Interviewer: The site centres on a glutamate in a helix of the target, a guanosine polyphosphate pyrophosphohydrolase from Actinomycetes. The binder is a nanobody, numbered sequentially along its chain.

The target sequence is: MTALNLLVVYTDRLAECRDFYSELGLDLVAEKHGDGPEHYAAVLADGAVIEFYPAGDRPPTGRLRLGLSVAGAQSRTVRDPDGRTVVVNGV

The starting binder is: QVQLQESGGGLVQAGGSLRLSCAASGQTFSDYDIGWFRQAPGKEREFVALISRSGIFTYYADSVQGRFTISRDNAETTVYLQMNSLKPEDTAVYYCAALRNISRIRGGAADYWGQGTQVTVSS

Predicted structure:
């Protein structure tokens, strides 16, 4: 059995992504390890972790389509701050 | 630092409509998600609807889905709850609440609460 347990998204728009995904219901927690950059992590309902990191001098993750099931949300398709398609399935 | 005032409650016949308003005063209204909760006599306060601070995301309890619509006007610092197809079971005191983190809505962790407005739906 294979399961996704970690997804890391690198972005030039970290604060905007934090705000967007927090409004969608992710409980994003600020983290910092040693001298590394501040980033945000949320644990999803199945235990998988999604993280948002600043891209810094490296290329951002870029185009990515996400499907998320979100309790109580009205179903819709939206774009995140980096233009990624996010499909929200209200459950 | 945010004060919330509900208005628009009243008596209405089943099948009718009401529009509730939640007017905010104070700073940083745009930093908050705004929700509506209701409490009927002898029952615990329950979630009704929420709109995120950007207005992009809306959330509804199953019991009101398709009948109630939440919206916000940040220029007027006001959130509206349009309630259509009202049923006697919707009778309650409706409270407006401001939250900083929607993921904690089930824990009742609102930062600010209004004083409530009565909605009574007669059969």
């Amino acid at each position: 059995m294979t399961a996704l347990n970690l997804l890391v998204v690198y972005t030039d728009r970290l604060a905007e992504c934090r705000d967007f995904y927090s409004e969608l219901g992710l409980d994003l927690v600020a983290e910092k390890h040693g001298d590394g950059p501040e980033h945000y992590a949320a644990v999803l309902a199945d235990g998988a972790v999604i993280e948002f990191y600043p891209a810094g001098d490296r290329p951002p993750t870029g185009r990515l389509r996400l499907g998320l099931s979100v309790a109580g949300a009205q179903s819709r398709t939206v774009r995140d701050p980096d233009g990624r398609t996010v499909v929200v399935n209200g459950v | 630092q945010v004060q919330l005032q509900e208005s628009g409650g009243g008596l209405v016949q089943a099948g009718g409509s009401l529009r509730l308003s939640c007017a905010a005063s104070g700073q940083t209204f745009s930093d908050y998600d705004i929700g509506w909760f209701r409490q009927a006599p002898g029952k615990e306060r329950e979630f009704v609807a929420l709109i995120s601070r950007s207005g992009i995301f809306t959330y509804y309890a199953d019991s009101v889905q398709g009948r109630f619509t939440i919206s916000r006007d940040n220029a007027e610092t006001t959130v509206y709850l349009q309630m259509n197809s009202l049923k006697p079971e919707d009778t309650a005191v409706y409270y407006c609440a401001a939250l900083r983190n929607i993921s904690r809505i089930r824990g009742g962790a609102a930062d600010y609460w209004g004083q409530g407005t009565q909605v009574t739906v007669s059969s």

How do they meet?

Designer: Every structure and outcome here is inferred by computation, and none is observed. That glutamate is the target's Glu23, with Phe20 and Leu24 nearby. The binder's CDR2 loop gathers around it and runs alongside the target's Gly72 to Arg76, while CDR3 reaches toward the target's Asp27. Each design is compared with the template, meaning the best design so far.

Interviewer: The binder's Ser54, in CDR2, hydrogen bonds to Glu23 through both backbone and side chain. Is the Ser54Asn design a stronger binder?

Designer: No, it is predicted to be far weaker, and the template stays. No reliable binding pose emerges. Asparagine can donate hydrogen bonds too, but its longer side chain probably cannot fit where serine's hydroxyl does.

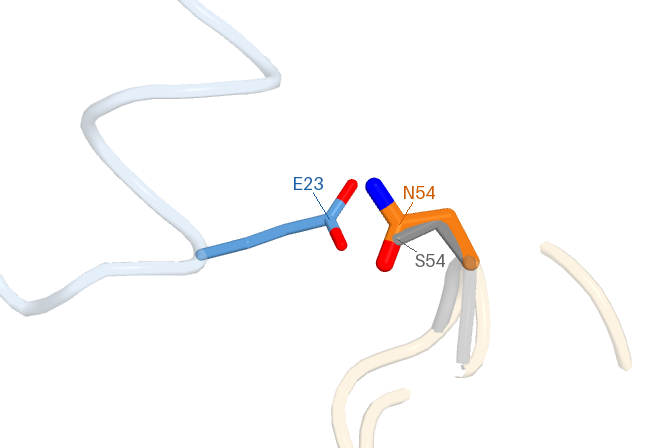
Ser54Asn laid onto the earlier design's pose near Glu23, with the old side chain gray, the new one orange and target residues blue. In every panel, a dashed line is a polar contact in that particular model; a bond that most other predictions lack is treated as absent in the text.

Interviewer: Ile56, also in CDR2, rests against the target's Phe20, and its backbone bonds to Arg76. What does Ile56Leu do to the interaction?

Designer: It is predicted to tighten it, so this becomes the template. Leucine keeps the same contacts, which leaves the gain unexplained. Moving the branch away from the backbone may let it sit more comfortably against the aromatic ring.

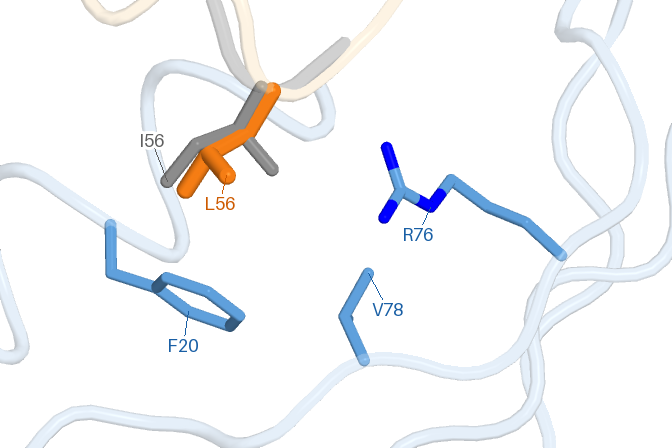
Ile56Leu with the target's Phe20, Arg76 and Val78.

Interviewer: The binder's Asp33, in CDR1, makes no consistent contact with the target. Could Asp33Asn weaken the interaction?

Designer: Unlikely; it is expected to strengthen it, and it is carried forward. Asn33 only grazes Glu23, but the binder's Arg53 gains salt bridges to the target's Asp19 and Glu23. Removing a negative charge near this acidic patch plausibly eases repulsion and frees the arginine to engage.

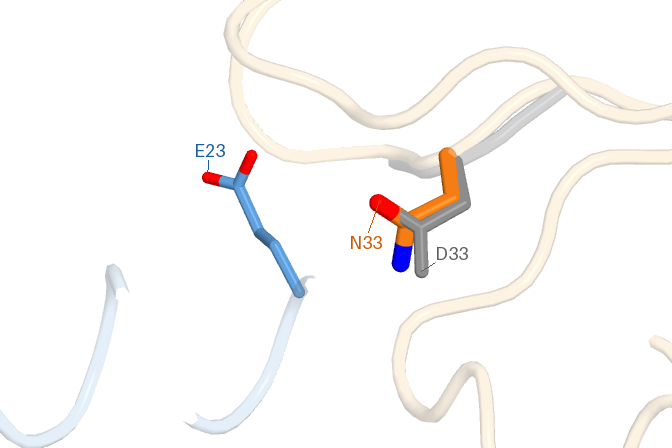
Asp33Asn with the target's Glu23.

Interviewer: Ser52, in CDR2, lies against Glu23 and hydrogen bonds to it. Which way does affinity move with Ser52Thr?

Designer: Predicted affinity stays about level, and the template keeps serine. Threonine preserves both interactions, although Arg53 loses its close packing against Glu23. The hydroxyl seems to do the same job with or without a methyl beside it.

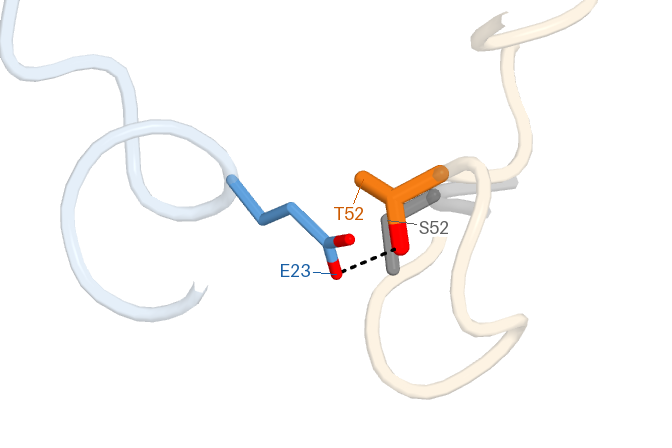
Ser52Thr with the target's Glu23.

Interviewer: Now Ser52Thr comes with Leu99Pro and Ala109Val. Ser52 bonds to Glu23, while the other two, both in CDR3, have no lasting target contact. Would the combination hurt binding?

Designer: No, it is predicted to help, and all three enter the template. Thr52 holds Glu23 as before, and Pro99 and Val109 stay off the target. However, the binder's Ser103 gains contact with Gly25 and a hydrogen bond to Asp27. Since Ser52Thr alone changes little, the CDR3 substitutions may be reshaping their loop, but neither can be credited individually.

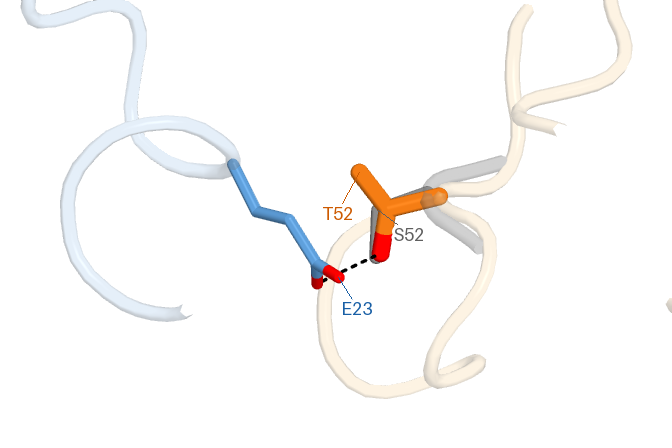
Ser52Thr with the target's Glu23.

Interviewer: Leu56 touches Phe20 and has that backbone bond to Arg76. Should Leu56Arg bind worse than the template?

Designer: Yes, it is predicted to be worse, so leucine stays. Arginine keeps those contacts and even adds a salt bridge to Glu23, but the binder's Thr58 loses its backbone bond to the target's Gln74. The long, charged side chain may pull CDR2 out of alignment, costing more than the bridge returns.

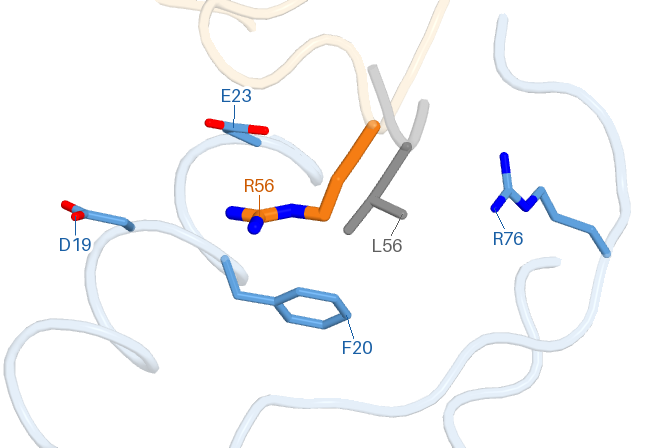
Leu56Arg with the target's Asp19, Phe20, Glu23 and Arg76.

Interviewer: Next come Thr52Lys, Thr58Val and Tyr59Phe together, all in CDR2. Thr52 bonds to Glu23, and Thr58 bonds to Gln74, including backbone to backbone. Tyr59 bonds to the Glu23 backbone and lies against Val70, Gly72 and Ala73. Is this a stronger binder?

Designer: No, it is computed to be far weaker and is set aside. The model cannot place it on the target with confidence. Each substitution removes a hydroxyl, and lysine also adds length and charge. Lost hydrogen bonds are a likely cause, but the blame cannot be divided among the three.

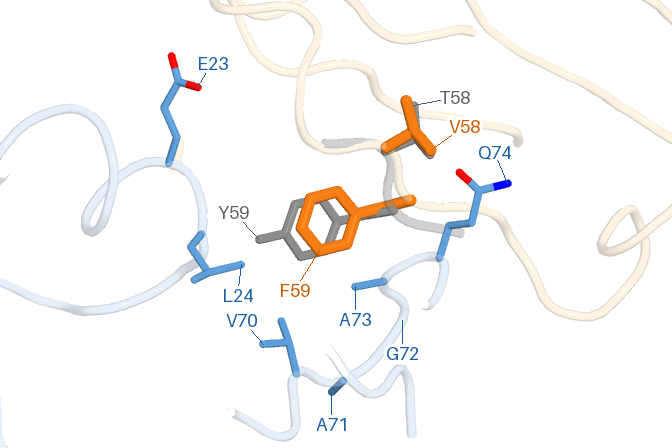
Tyr59Phe and Thr58Val with the target's Glu23, Leu24 and Val70 through Gln74.

Interviewer: Thr52 still sits against Glu23 and bonds to it. What does Thr52Ile do to the interaction?

Designer: The prediction is that it loosens it greatly, with no dependable pose, so threonine stays. Isoleucine branches like threonine but is larger and cannot hydrogen bond through its side chain. Since serine and threonine both serve here, a small hydroxyl side chain appears to be what the carboxylate needs.

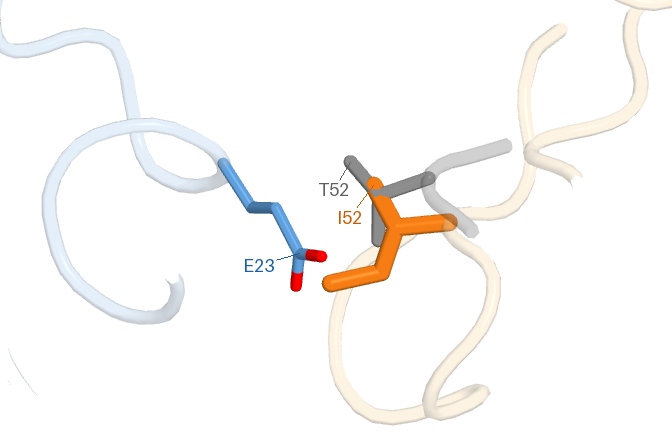
Thr52Ile with the target's Glu23.

Interviewer: In CDR3, Ser103 touches Gly25 and hydrogen bonds to Asp27. Could Ser103Arg weaken the interaction?

Designer: Yes, it is predicted to, and serine is kept. Arginine contacts both residues and forms a salt bridge with Asp27, so the contacts alone do not explain the decline. Perhaps immobilizing a long side chain and stripping water from the charges cost more than the pairing gains.

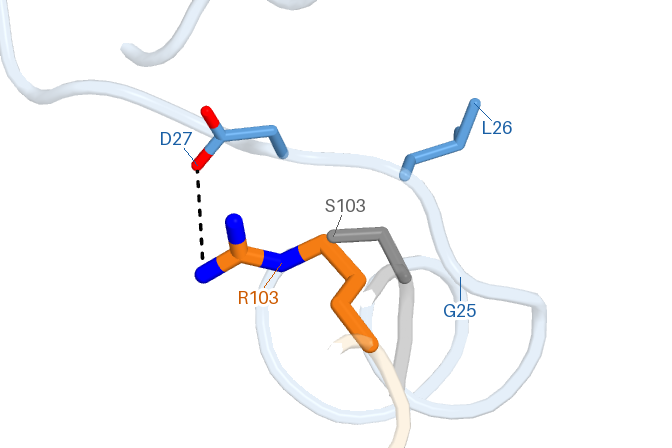
Ser103Arg with the target's Gly25, Leu26 and Asp27.

Interviewer: Phe57, in CDR2, nestles among the target's Phe20, Glu23, Leu24, Arg76 and Val78. Which way does affinity move with Phe57Ile?

Designer: Downward, by prediction, so the template stands. Isoleucine reaches only Leu24 and Arg76. Leu56 also loses Phe20, and Ser103 loses its bond to Asp27. The broad ring probably fills the space between the target's helix and strands, steadying other contacts in a way the smaller side chain cannot.

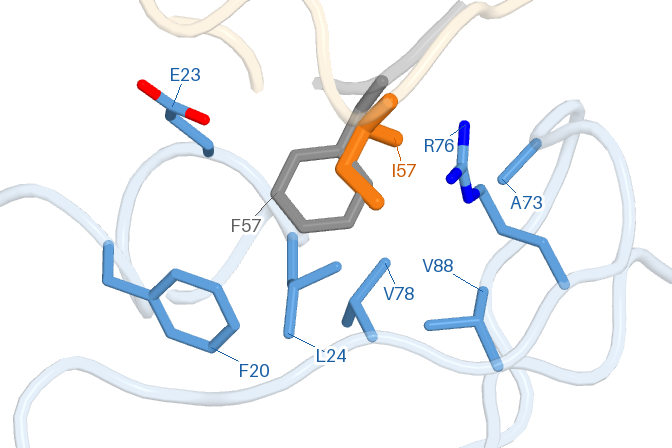
Phe57Ile with the target's Phe20, Glu23, Leu24, Ala73, Arg76, Val78 and Val88.

Interviewer: Tyr59 bonds to the Glu23 backbone and covers Val70, Gly72 and Ala73. Would Tyr59Met hurt how the binder sticks?

Designer: Yes, it is predicted to hurt badly, and tyrosine stays. No convincing complex forms in the model. Methionine is hydrophobic, but offers neither a flat, rigid ring nor a hydroxyl. Tyrosine probably uses both, with the ring lying on the target and aiming the hydroxyl at its backbone.

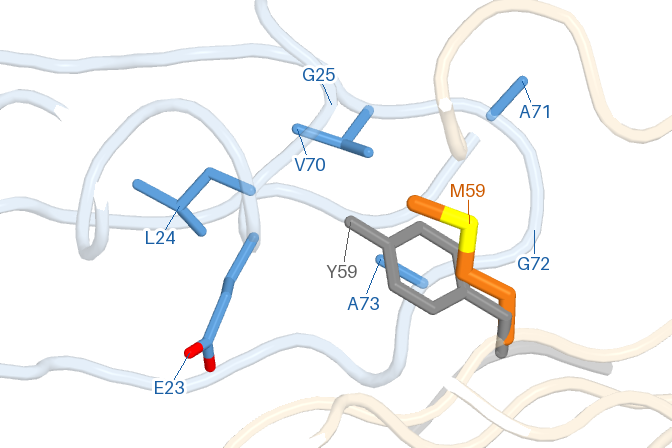
Tyr59Met with the target's Glu23 through Gly25 and Val70 through Ala73.

Interviewer: Arg53, in CDR2, forms salt bridges with Asp19 and Glu23. Should Arg53Trp bind worse than the template?

Designer: Yes, weaker binding is expected, so arginine remains. Tryptophan leans against the same acidic residues but cannot pair with their charges. This face of the helix seems to favor a positive partner over plain bulk.

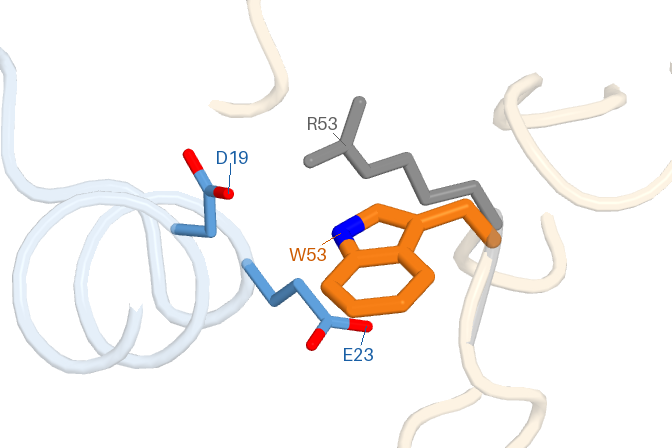
Arg53Trp with the target's Asp19 and Glu23.

Interviewer: Asn101, in CDR3, bonds to Asp27 in the starting design but has no persistent contact in the template. Is Asn101Lys a stronger binder?

Designer: Yes, it is predicted to be stronger and becomes the template. Lysine merely brushes Asp27, and Ser103 loses its contact with Gly25, so direct contacts explain little. An added positive charge near an acidic surface may help through longer-range attraction.

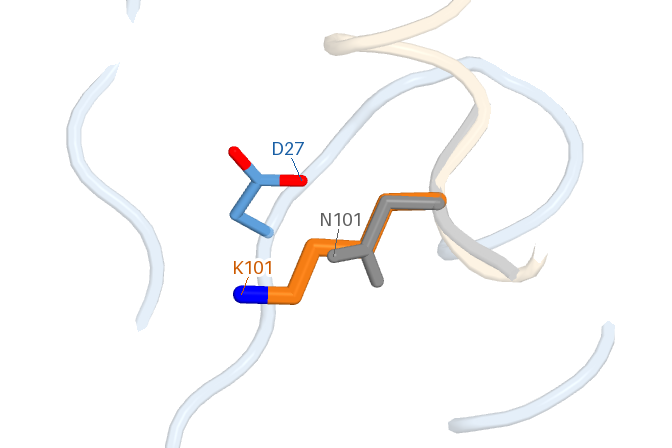
Asn101Lys with the target's Asp27.

Interviewer: Thr58 pairs its backbone with that of Gln74. What does Thr58Ser do to the interaction?

Designer: Nothing notable; predicted binding holds, and the template keeps threonine. Serine maintains the backbone bond, although Phe57 loses contact with Arg76. Because this link runs through the main chain, the methyl group probably matters little.

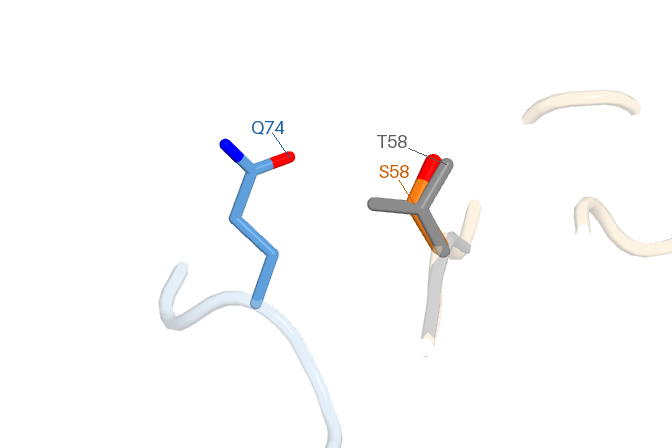
Thr58Ser with the target's Gln74.

Interviewer: Ser54 still holds Glu23 through its backbone and hydroxyl. Could Ser54Arg weaken the interaction?

Designer: Yes, the predicted loss is large, and serine stays. The model finds no trustworthy arrangement, even though arginine's charge complements glutamate. Together with the asparagine result, this suggests a tight spot that needs a short hydrogen bond donor.

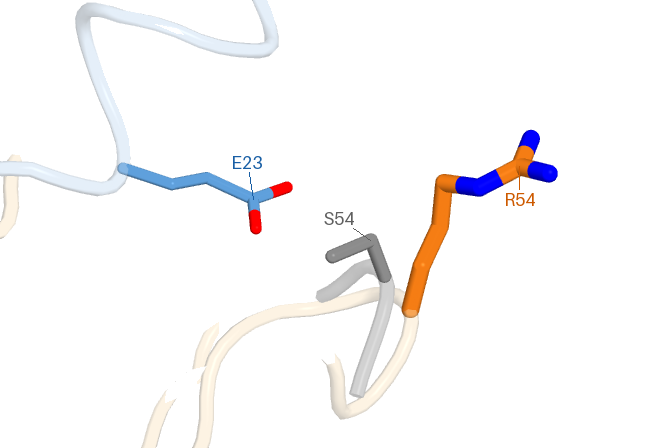
Ser54Arg laid onto the earlier design's pose near the target's Glu23.

Interviewer: Ile102, in CDR3, lies against Glu23 and Gly25. Which way does affinity move with Ile102Ser?

Designer: Sharply downward in the prediction, so isoleucine is retained. Serine makes no stable contact with the target. Arg53 also stops packing against Glu23, Phe57 loses Arg76, and Ser103 loses its bond to Asp27. Isoleucine's nonpolar bulk probably seats CDR3 on the target and supports the rest of the interface.

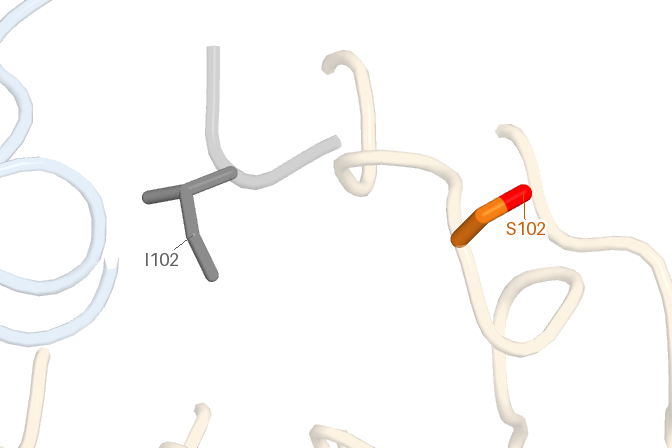
Ile102Ser with the old binder laid onto the new pose, where no target residue is close enough to be drawn.

Interviewer: Leu56 rests on Phe20, with its backbone bonded to Arg76. Would Leu56Gln hurt binding?

Designer: Yes, it is predicted to hurt, and leucine stays. Glutamine keeps the backbone bond but loses Phe20, while Phe57 loses Arg76 and Thr58 loses its backbone bond to Gln74. Arginine disrupts that last bond too, so a compact nonpolar side chain here seems to keep CDR2 aligned.

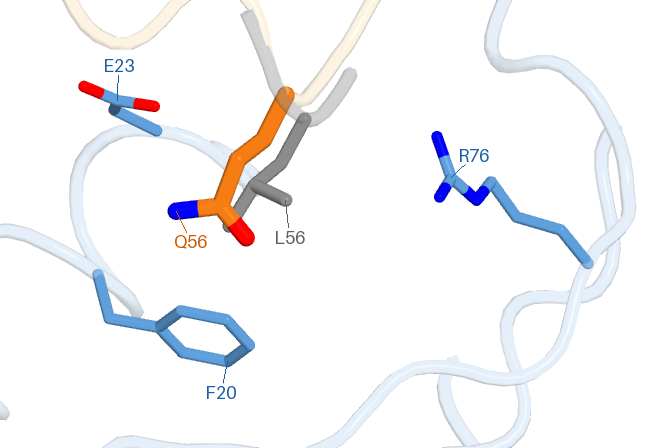
Leu56Gln with the target's Phe20, Glu23 and Arg76.

Interviewer: Which design comes out best overall?

Designer: The one carrying Asp33Asn, Ser52Thr, Ile56Leu, Leu99Pro, Asn101Lys and Ala109Val. It is predicted to bind far better than the starting design, and its interface is modelled with confidence.

Its sequence is: QVQLQESGGGLVQAGGSLRLSCAASGQTFSDYNIGWFRQAPGKEREFVALITRSGLFTYYADSVQGRFTISRDNAETTVYLQMNSLKPEDTAVYYCAAPRKISRIRGGVADYWGQGTQVTVSS

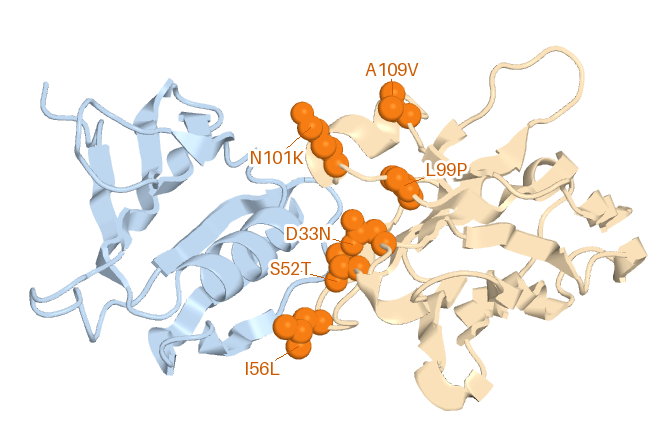
The final complex, with the target pale blue, the binder pale orange and side chains that differ from the start as orange spheres.

Interviewer: What does this target want from a binder?

Designer: The predictions favor small hydroxyl side chains around the target's Glu23: serine or threonine at binder position 52, and serine at 54. They favor leucine at 56 against Phe20, phenylalanine at 57 between helix and strands, and tyrosine at 59 reaching the Glu23 backbone. Backbone bonds from Leu56, Thr58 and the framework's Tyr60 fasten this stretch to the target's Arg76, Gln74 and Gly72. In CDR3, they favor nonpolar bulk at 102 and serine at 103 beside Asp27.

Charge depends on placement. The predictions favor arginine at 53 near Asp19, lysine at 101 and neutral asparagine at 33. They argue against enlarging 54, dropping the hydroxyl at 52, giving up the rings at 57 and 59, or shrinking 102. They also argue against arginine at 54, 56 or 103, where an extra charge, even one that forms a salt bridge, does not appear to make up for a poorer fit.